Biochemist: The target is a DUF2695 domain-containing protein: MPESSIDTEVETWLRDVAADLTEPRPHECLLCFVRRMLEEFGCRTTLRFAVRYRDLRAPRAVGLERRLGDKGGFCDCEIFMNGWSAARHLWTPEVAVERDGWTEVLEESEPPASMPDCTGVRCGSTQPCTLWEPRRRW

The starting nanobody, numbered sequentially along its chain, is: QLQLVESGGGLVQAGGSMRLSCAASGSIIGYGMGWHRQAPGKQRELVAAIGGSKTIYDDSVKGRFTISRDNTKNTVYLQMNSLKVEDTAVYYCARADVFDPSNAYWGQGTQVTVSS

In silico complex, binder last:
């Protein structure tokens, strides 16, 4: 059985499935897309998903990798570790009680366990949607 | 090199169920996983694929088959329910990088035979 002919037909089908699995949604922002991809496929210490977004939705954004690197994003996961976090209005509320004139915090405010659906960006944009804000000085 | 070993195939009566397993000799984290099948005299066809949690199924198996993965065991499963004679095929497991699917790794296959 010629292995190469079977591999070619299957390779085409795998490529089609891979493209379907790694396509940004309509109006999806760069960060929402990259986060979805990290959840599905993880990070390989590169900007592979950020670059795919640029190539498909914002081909004129030739400085994207440099701008991400300026915020400490040298791979897809570092975009979130160093560059952006969920907007503060999405964080869980602090839970506190008053005791004899003192406030005791029972639960700290934390980032959401899951993000809402992307709020959308204009065609050609690499800006985050309103769900994201830049991290402050670390 | 990475080895993929399918198991769980065999003979089953139509309407029955079967679970296929694919054990990888290395990590499957960060890769797409899939099941393909090839019936005698036909081309190999995609049955199901899974990324982290997103799944894709061929229309002929939707609602009957379920793909899943256990990354801690480096194993991918195909639960096949309501089996039909036309599901008879050799089933192959594959691991692929979604950005480089031409370098997919394939198992040796496991035979599934559905008798009427």
């Amino acid at each position: 059985m010629p292995e190469s002919s079977i591999d070619t037909e299957v390779e085409t089908w795998l490529r089609d499935v891979a493209a379907d699995l790694t396509e940004p949604r309509p109006h999806e922002c760069l960060l929402c897309f990259v986060r979805r991809m990290l959840e599905e496929f993880g990070c390989r210490t590169t900007l592979r998903f950020a670059v795919r977004y640029r190539d498909l939705r914002a081909p004129r954004a030739v400085g994207l990798e440099r701008r991400l690197g300026d915020k400490g994003g040298f791979c897809d996961c570092e975009i979130f570790m160093n560059g952006w976090s969920a907007a503060r209005h999405l964080w869980t509320p602090e839970v506190a009680v008053e005791r004899d004139g003192w406030t005791e915090v029972l639960e700290e405010s934390e980032p959401p366990a899951s993000m809402p659906d992307c709020t959308g960006v204009r065609c050609g944009s690499t800006q985050p949607c309103t769900l994201w804000e830049p991290r402050r000085r670390w | 090199q990475l080895q993929l070993v399918e198991s769980g195939g065999g003979l089953v009566q139509a309407g029955g169920s079967m679970r296929l397993s694919c054990a990888a000799s290395g990590s499957i984290i960060g890769y797409g996983m899939g099941w393909h099948r090839q019936a005698p005299g036909k081309q190999r066809e995609l049955v199901a694929a899974i990324g982290g949690s997103k799944t894709i199924y061929d229309d002929s198996v939707k609602g009957r088959f379920t793909i899943s993965r256990d990354n801690t065991k480096n194993t991918v499963y195909l639960q096949m329910n309501s089996l039909k004679v036309e599901d008879t095929a050799v089933y192959y497991c594959a691991r692929a990088d979604v950005f480089d699917p031409s370098n997919a790794y394939w198992g040796q296959g496991t035979q599934v035979t559905v008798s009427s």

Where do they meet?

Structural biologist: On a mostly helical target surface. The binder's framework lies against target V10 and W13, CDR2 reaches D20, L21 and E40, and CDR1 and CDR3 converge on target R44. All structures and binding outcomes here are predicted from modeled interfaces, not measured.

Biochemist: What does S102→H do in the binder's CDR3?

Structural biologist: The serine only grazes target E11. Predicted binding is essentially unchanged, so the start remains the working design. Histidine cannot be placed reliably.

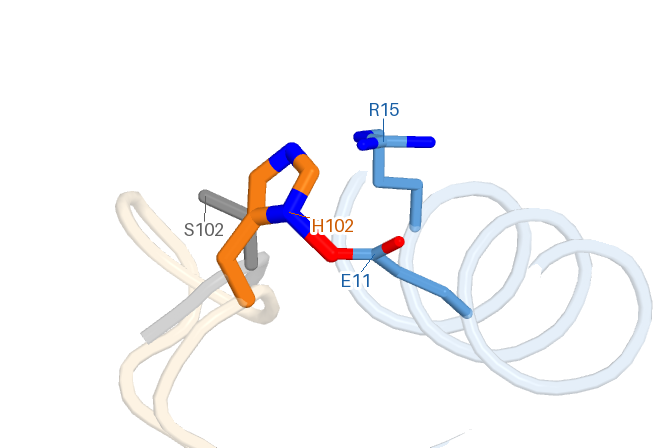
S102→H near target E11 and R15, with the old side chain gray, the new one orange and target residues blue. The close-ups each come from a single predicted structure, whose polar contacts are dashed; the discussion ignores those that don't recur across predictions.

Biochemist: And I56→V, D97→W and S102→N together?

Structural biologist: Besides S102, these replace CDR2's I56, against target D20 and L21, and CDR3's D97, salt-bridged to target R44 and R48. The result is a predicted loss. The geometry is uncertain; losing the bridges may contribute.

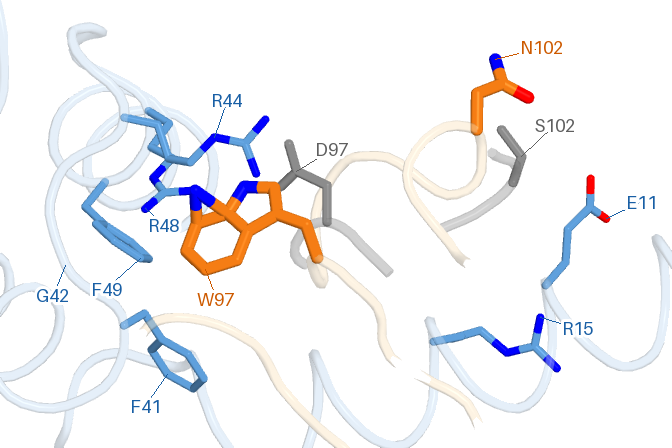
D97→W and S102→N with target E11, R15, R44 and R48.

Biochemist: What about G52→S in CDR2?

Structural biologist: The glycine's backbone hydrogen-bonds to target E40. Serine brings a predicted loss. No dependable structure emerges, but the turn may need glycine's flexibility or small size.

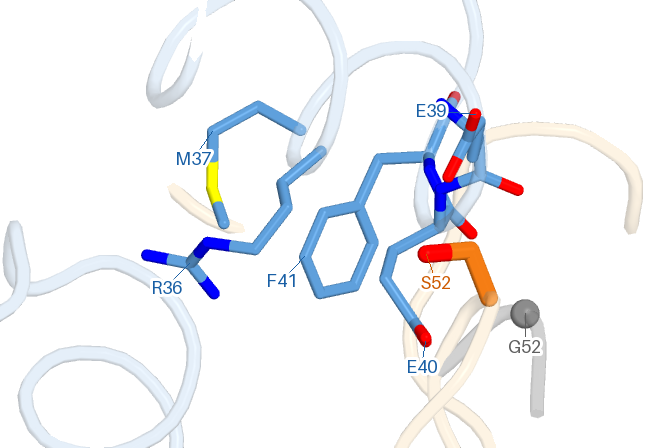
G52→S overlaid on the working design, near target E39, E40 and F41.

Biochemist: And F99→G in CDR3?

Structural biologist: The ring rests against target R48, F49 and R52. Predicted binding holds about level, and the working design stays. The old contacts don't explain that tolerance, and the new ones are unresolved.

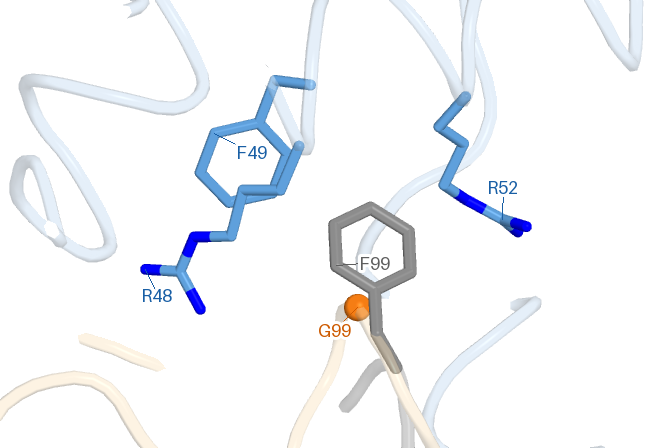
F99→G beside target R48, F49 and R52.

Biochemist: How do Y31→E, G52→R and F99→M fare?

Structural biologist: CDR1's Y31 leans on target R44, G52 bonds to target E40, and F99 covers the patch around target F49. Together they give a predicted loss. The arrangement is unclear, though replacing G52 is already costly with serine alone.

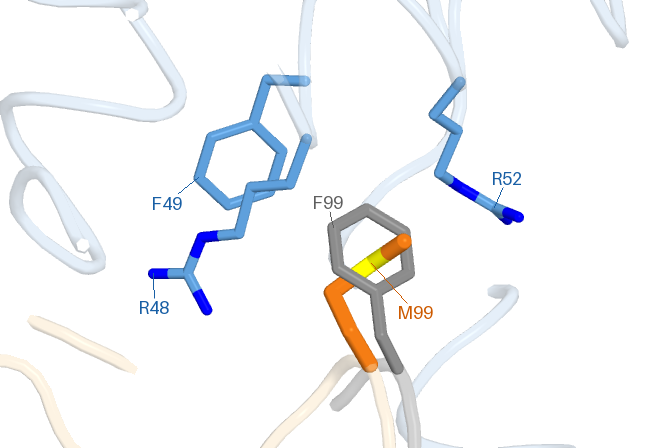
F99→M with target R48, F49 and R52.

Biochemist: And G51→H, I56→E and F99→K?

Structural biologist: CDR2's G51 skims target L21, E40 and F41, while I56 meets target D20 and F99 meets target R48 and R52. This design shows a predicted loss. Without a trustworthy structure, I can only suspect crowding at 51 or like-charge repulsion at 56 and 99.

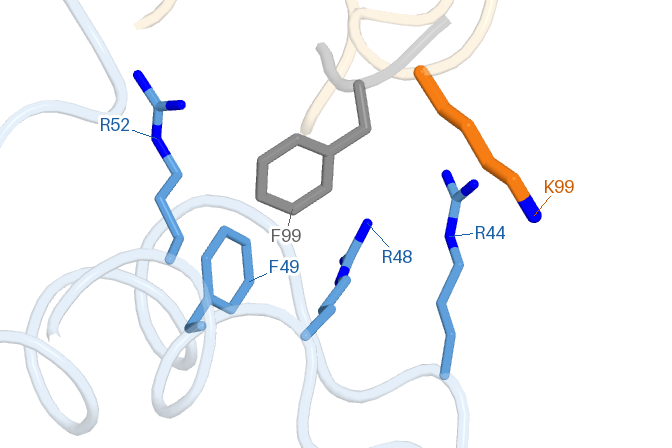
F99→K among target R44, R48, F49 and R52.

Biochemist: What happens with S53→L in CDR2?

Structural biologist: Serine hydrogen-bonds to target E40 through backbone and side chain. The prediction is roughly neutral, so serine stays. Leucine finds no lasting partner and the binder shifts, losing its G52 and K54 hydrogen bonds and the bridge to target R48. A new hydrogen bond from framework H36 to target W13 may partly compensate.

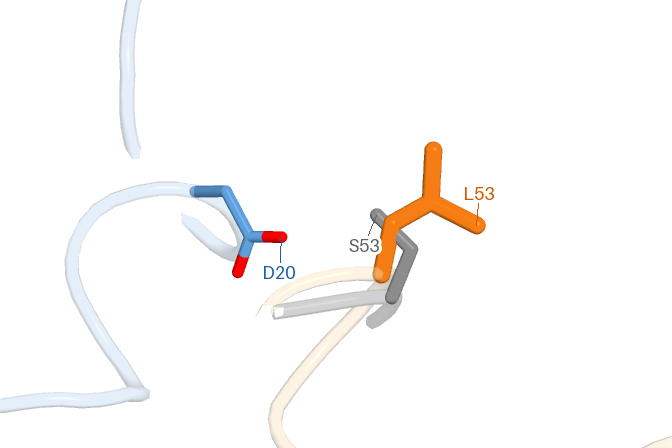
S53→L near target D20, with the two binders superimposed.

Biochemist: And A96→L in CDR3?

Structural biologist: Alanine scarcely reaches target L14. This substitution gives a large predicted gain and becomes the working design. Leucine nestles against target L14, V17 and A18, probably burying hydrophobic helix surface that alanine leaves uncovered. Nearby, binder P101 picks up target A18 and F99 gains a backbone hydrogen bond to target R48, although D97 loses its bridge to that arginine and Y31 loosens from target R44.

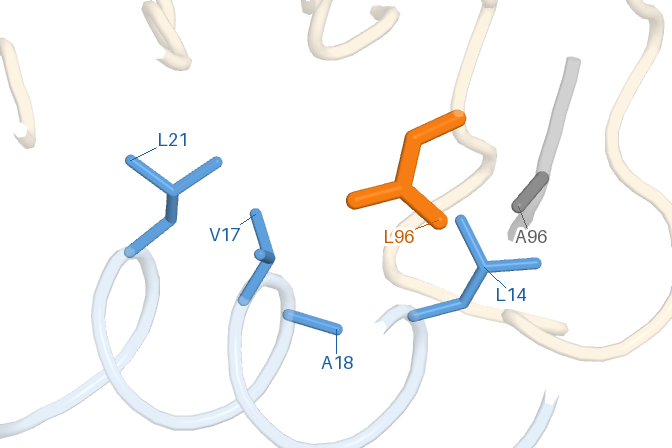
A96→L with target L14, V17, A18 and L21.

Biochemist: From there, what about Y31→N, G52→T and F99→E?

Structural biologist: Y31 now brushes target F41 and R44, G52 bonds to target E40, and F99 contacts target F41, R44, R48 and F49. A large predicted loss follows. T52 adds contact with E40 and E99 salt-bridges both arginines, but E99 leaves the two phenylalanines and N31 only brushes F41. The new polar contacts may not repay the lost aromatic packing, though no substitution is isolated.

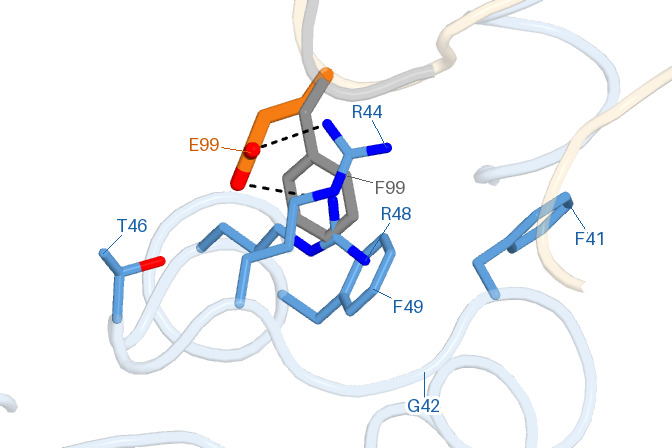
F99→E with target F41, R44, R48 and F49.

Biochemist: And Y31→Q alone?

Structural biologist: The tyrosine has only that light contact with target F41 and R44. The predicted loss is large. Glutamine holds no stable contact, and the binder sits differently. Such sparse contacts don't explain the size; perhaps tyrosine supports the loop's shape.

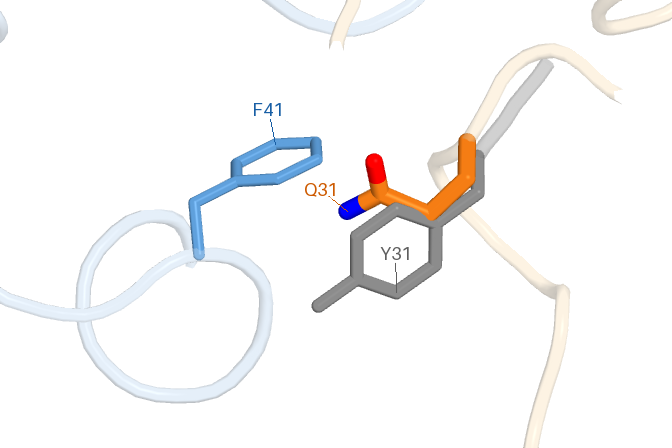
Y31→Q near target F41, with the two binders superimposed.

Biochemist: What do L96→F, S102→E and A104→P do in CDR3?

Structural biologist: L96 lies on target L14, V17 and A18, S102 on target E11, and A104 on target L14. It's a predicted gain, and all three enter the working design. F96 contacts target V17 and L21, E102 keeps E11 while salt-bridging target R15, and P104 stays on L14. Binder K54 also gains a bridge to target D20. Aromatic packing, charge pairing and a stiffer loop could each contribute.

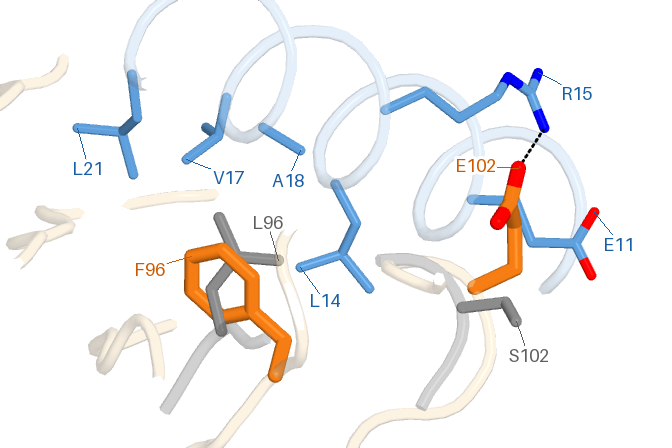
L96→F and S102→E with target E11, R15, V17 and L21.

Biochemist: How about S53→R, I56→Y and F96→W?

Structural biologist: S53 bonds to target E40, while I56 and F96 share target V17 and L21. The design suffers a large predicted loss. Its placement is uncertain, but three bulkier side chains may overcrowd the interface.

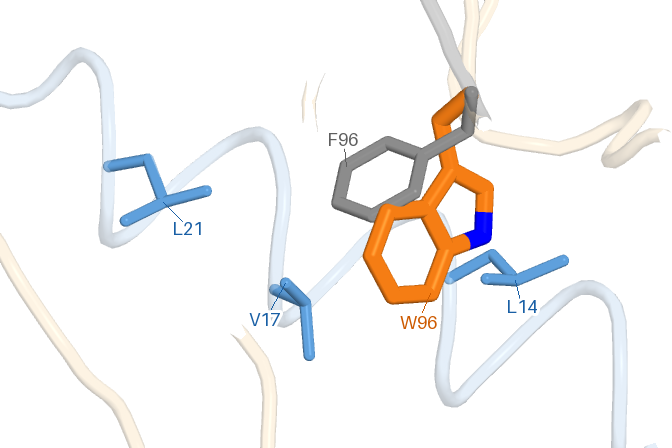
F96→W overlaid on the working design, with target L14, V17 and L21.

Biochemist: And Y31→V, D97→N and F99→W?

Structural biologist: In the working design, Y31 rests on target R44, D97 salt-bridges it, and F99 meets target R48, F49 and R52. Here the prediction is a large loss. The new contacts can't be read reliably; removing both a ring and a charge beside R44 is a plausible cause.

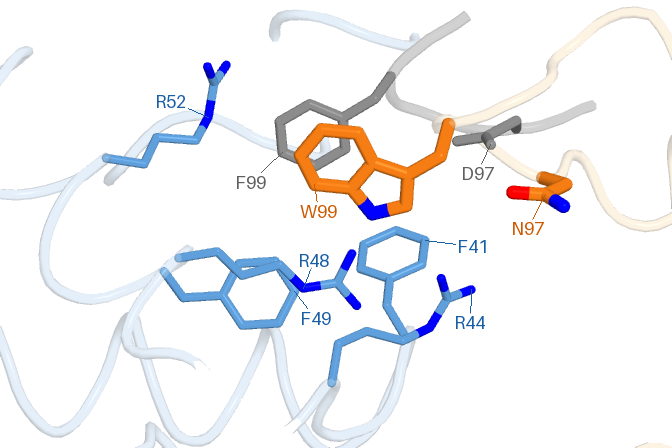
F99→W and D97→N with target R44, R48, F49 and R52.

Biochemist: What about I50→F and K54→R in CDR2, with V98→L in CDR3?

Structural biologist: I50 grazes target L21, K54 engages target D20, L21 and E40, and V98 fits against target A18, T22 and F41. They produce a large predicted loss. The binder shifts: F50 skims target W13, R54 keeps the D20 bridge, and L98 moves to target L14, V17 and A18. G52 loses its bond to target E40, suggesting that the added bulk pushes the loops out of register.

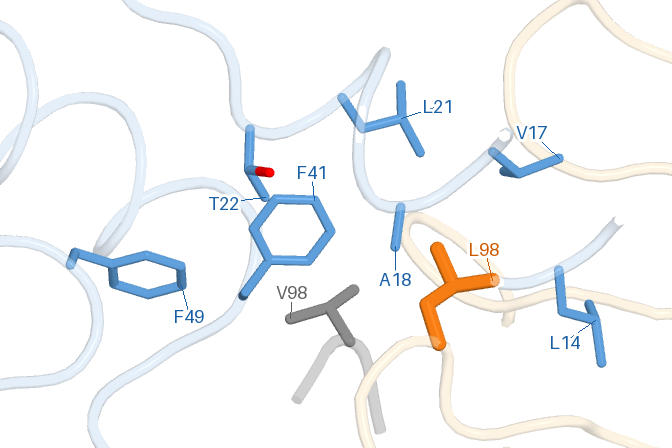
V98→L with target L14, V17, A18, T22 and F41.

Biochemist: And I56→K?

Structural biologist: Isoleucine covers target V17, D20 and L21. Lysine gives a predicted loss. It lies against target W13 and V17 without pairing with D20, and binder A49 loses contact with V17. A compact hydrophobic side chain probably suits this spot better.

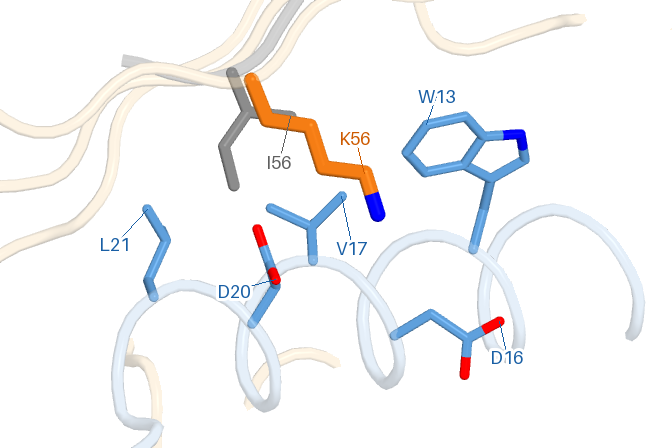
I56→K with target W13, V17, D20 and L21.

Biochemist: Which design ranks highest overall?

Structural biologist: The one carrying A96→F, S102→E and A104→P, a large predicted gain over the start with a confidently modeled interface: QLQLVESGGGLVQAGGSMRLSCAASGSIIGYGMGWHRQAPGKQRELVAAIGGSKTIYDDSVKGRFTISRDNTKNTVYLQMNSLKVEDTAVYYCARFDVFDPENPYWGQGTQVTVSS

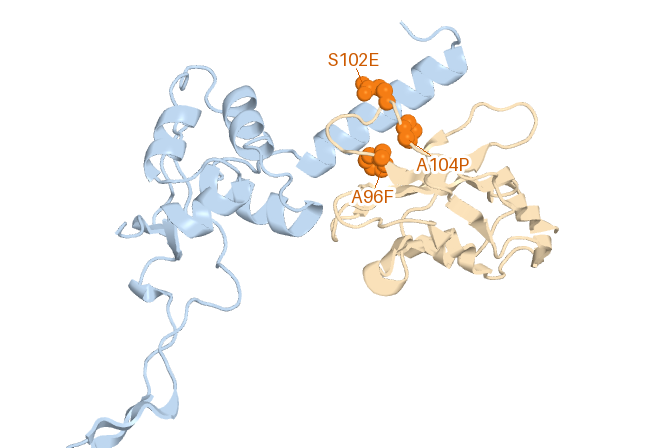
The final complex, with the target pale blue, the binder pale orange and side chains differing from the start as orange spheres.

Biochemist: So what does this target want from a binder?

Structural biologist: The predictions favor hydrophobic cover for the target helix bearing L14, V17, A18 and L21. The clearest evidence is at binder position 96, where leucine helps alone and phenylalanine works alongside E102, facing target R15, and P104. Binder I56 and V98 extend that cover. Around it, the favored design keeps Y31 and acidic D97 at target R44, G52 at target E40, and basic K54 at target D20.

The predictions argue against replacing binder G52 or Y31, putting charge at 56, or enlarging several CDR2 and CDR3 side chains together. Positions 53, 99 and 102 each tolerate one substitution in the starting design, and extra salt bridges do not guarantee a predicted gain.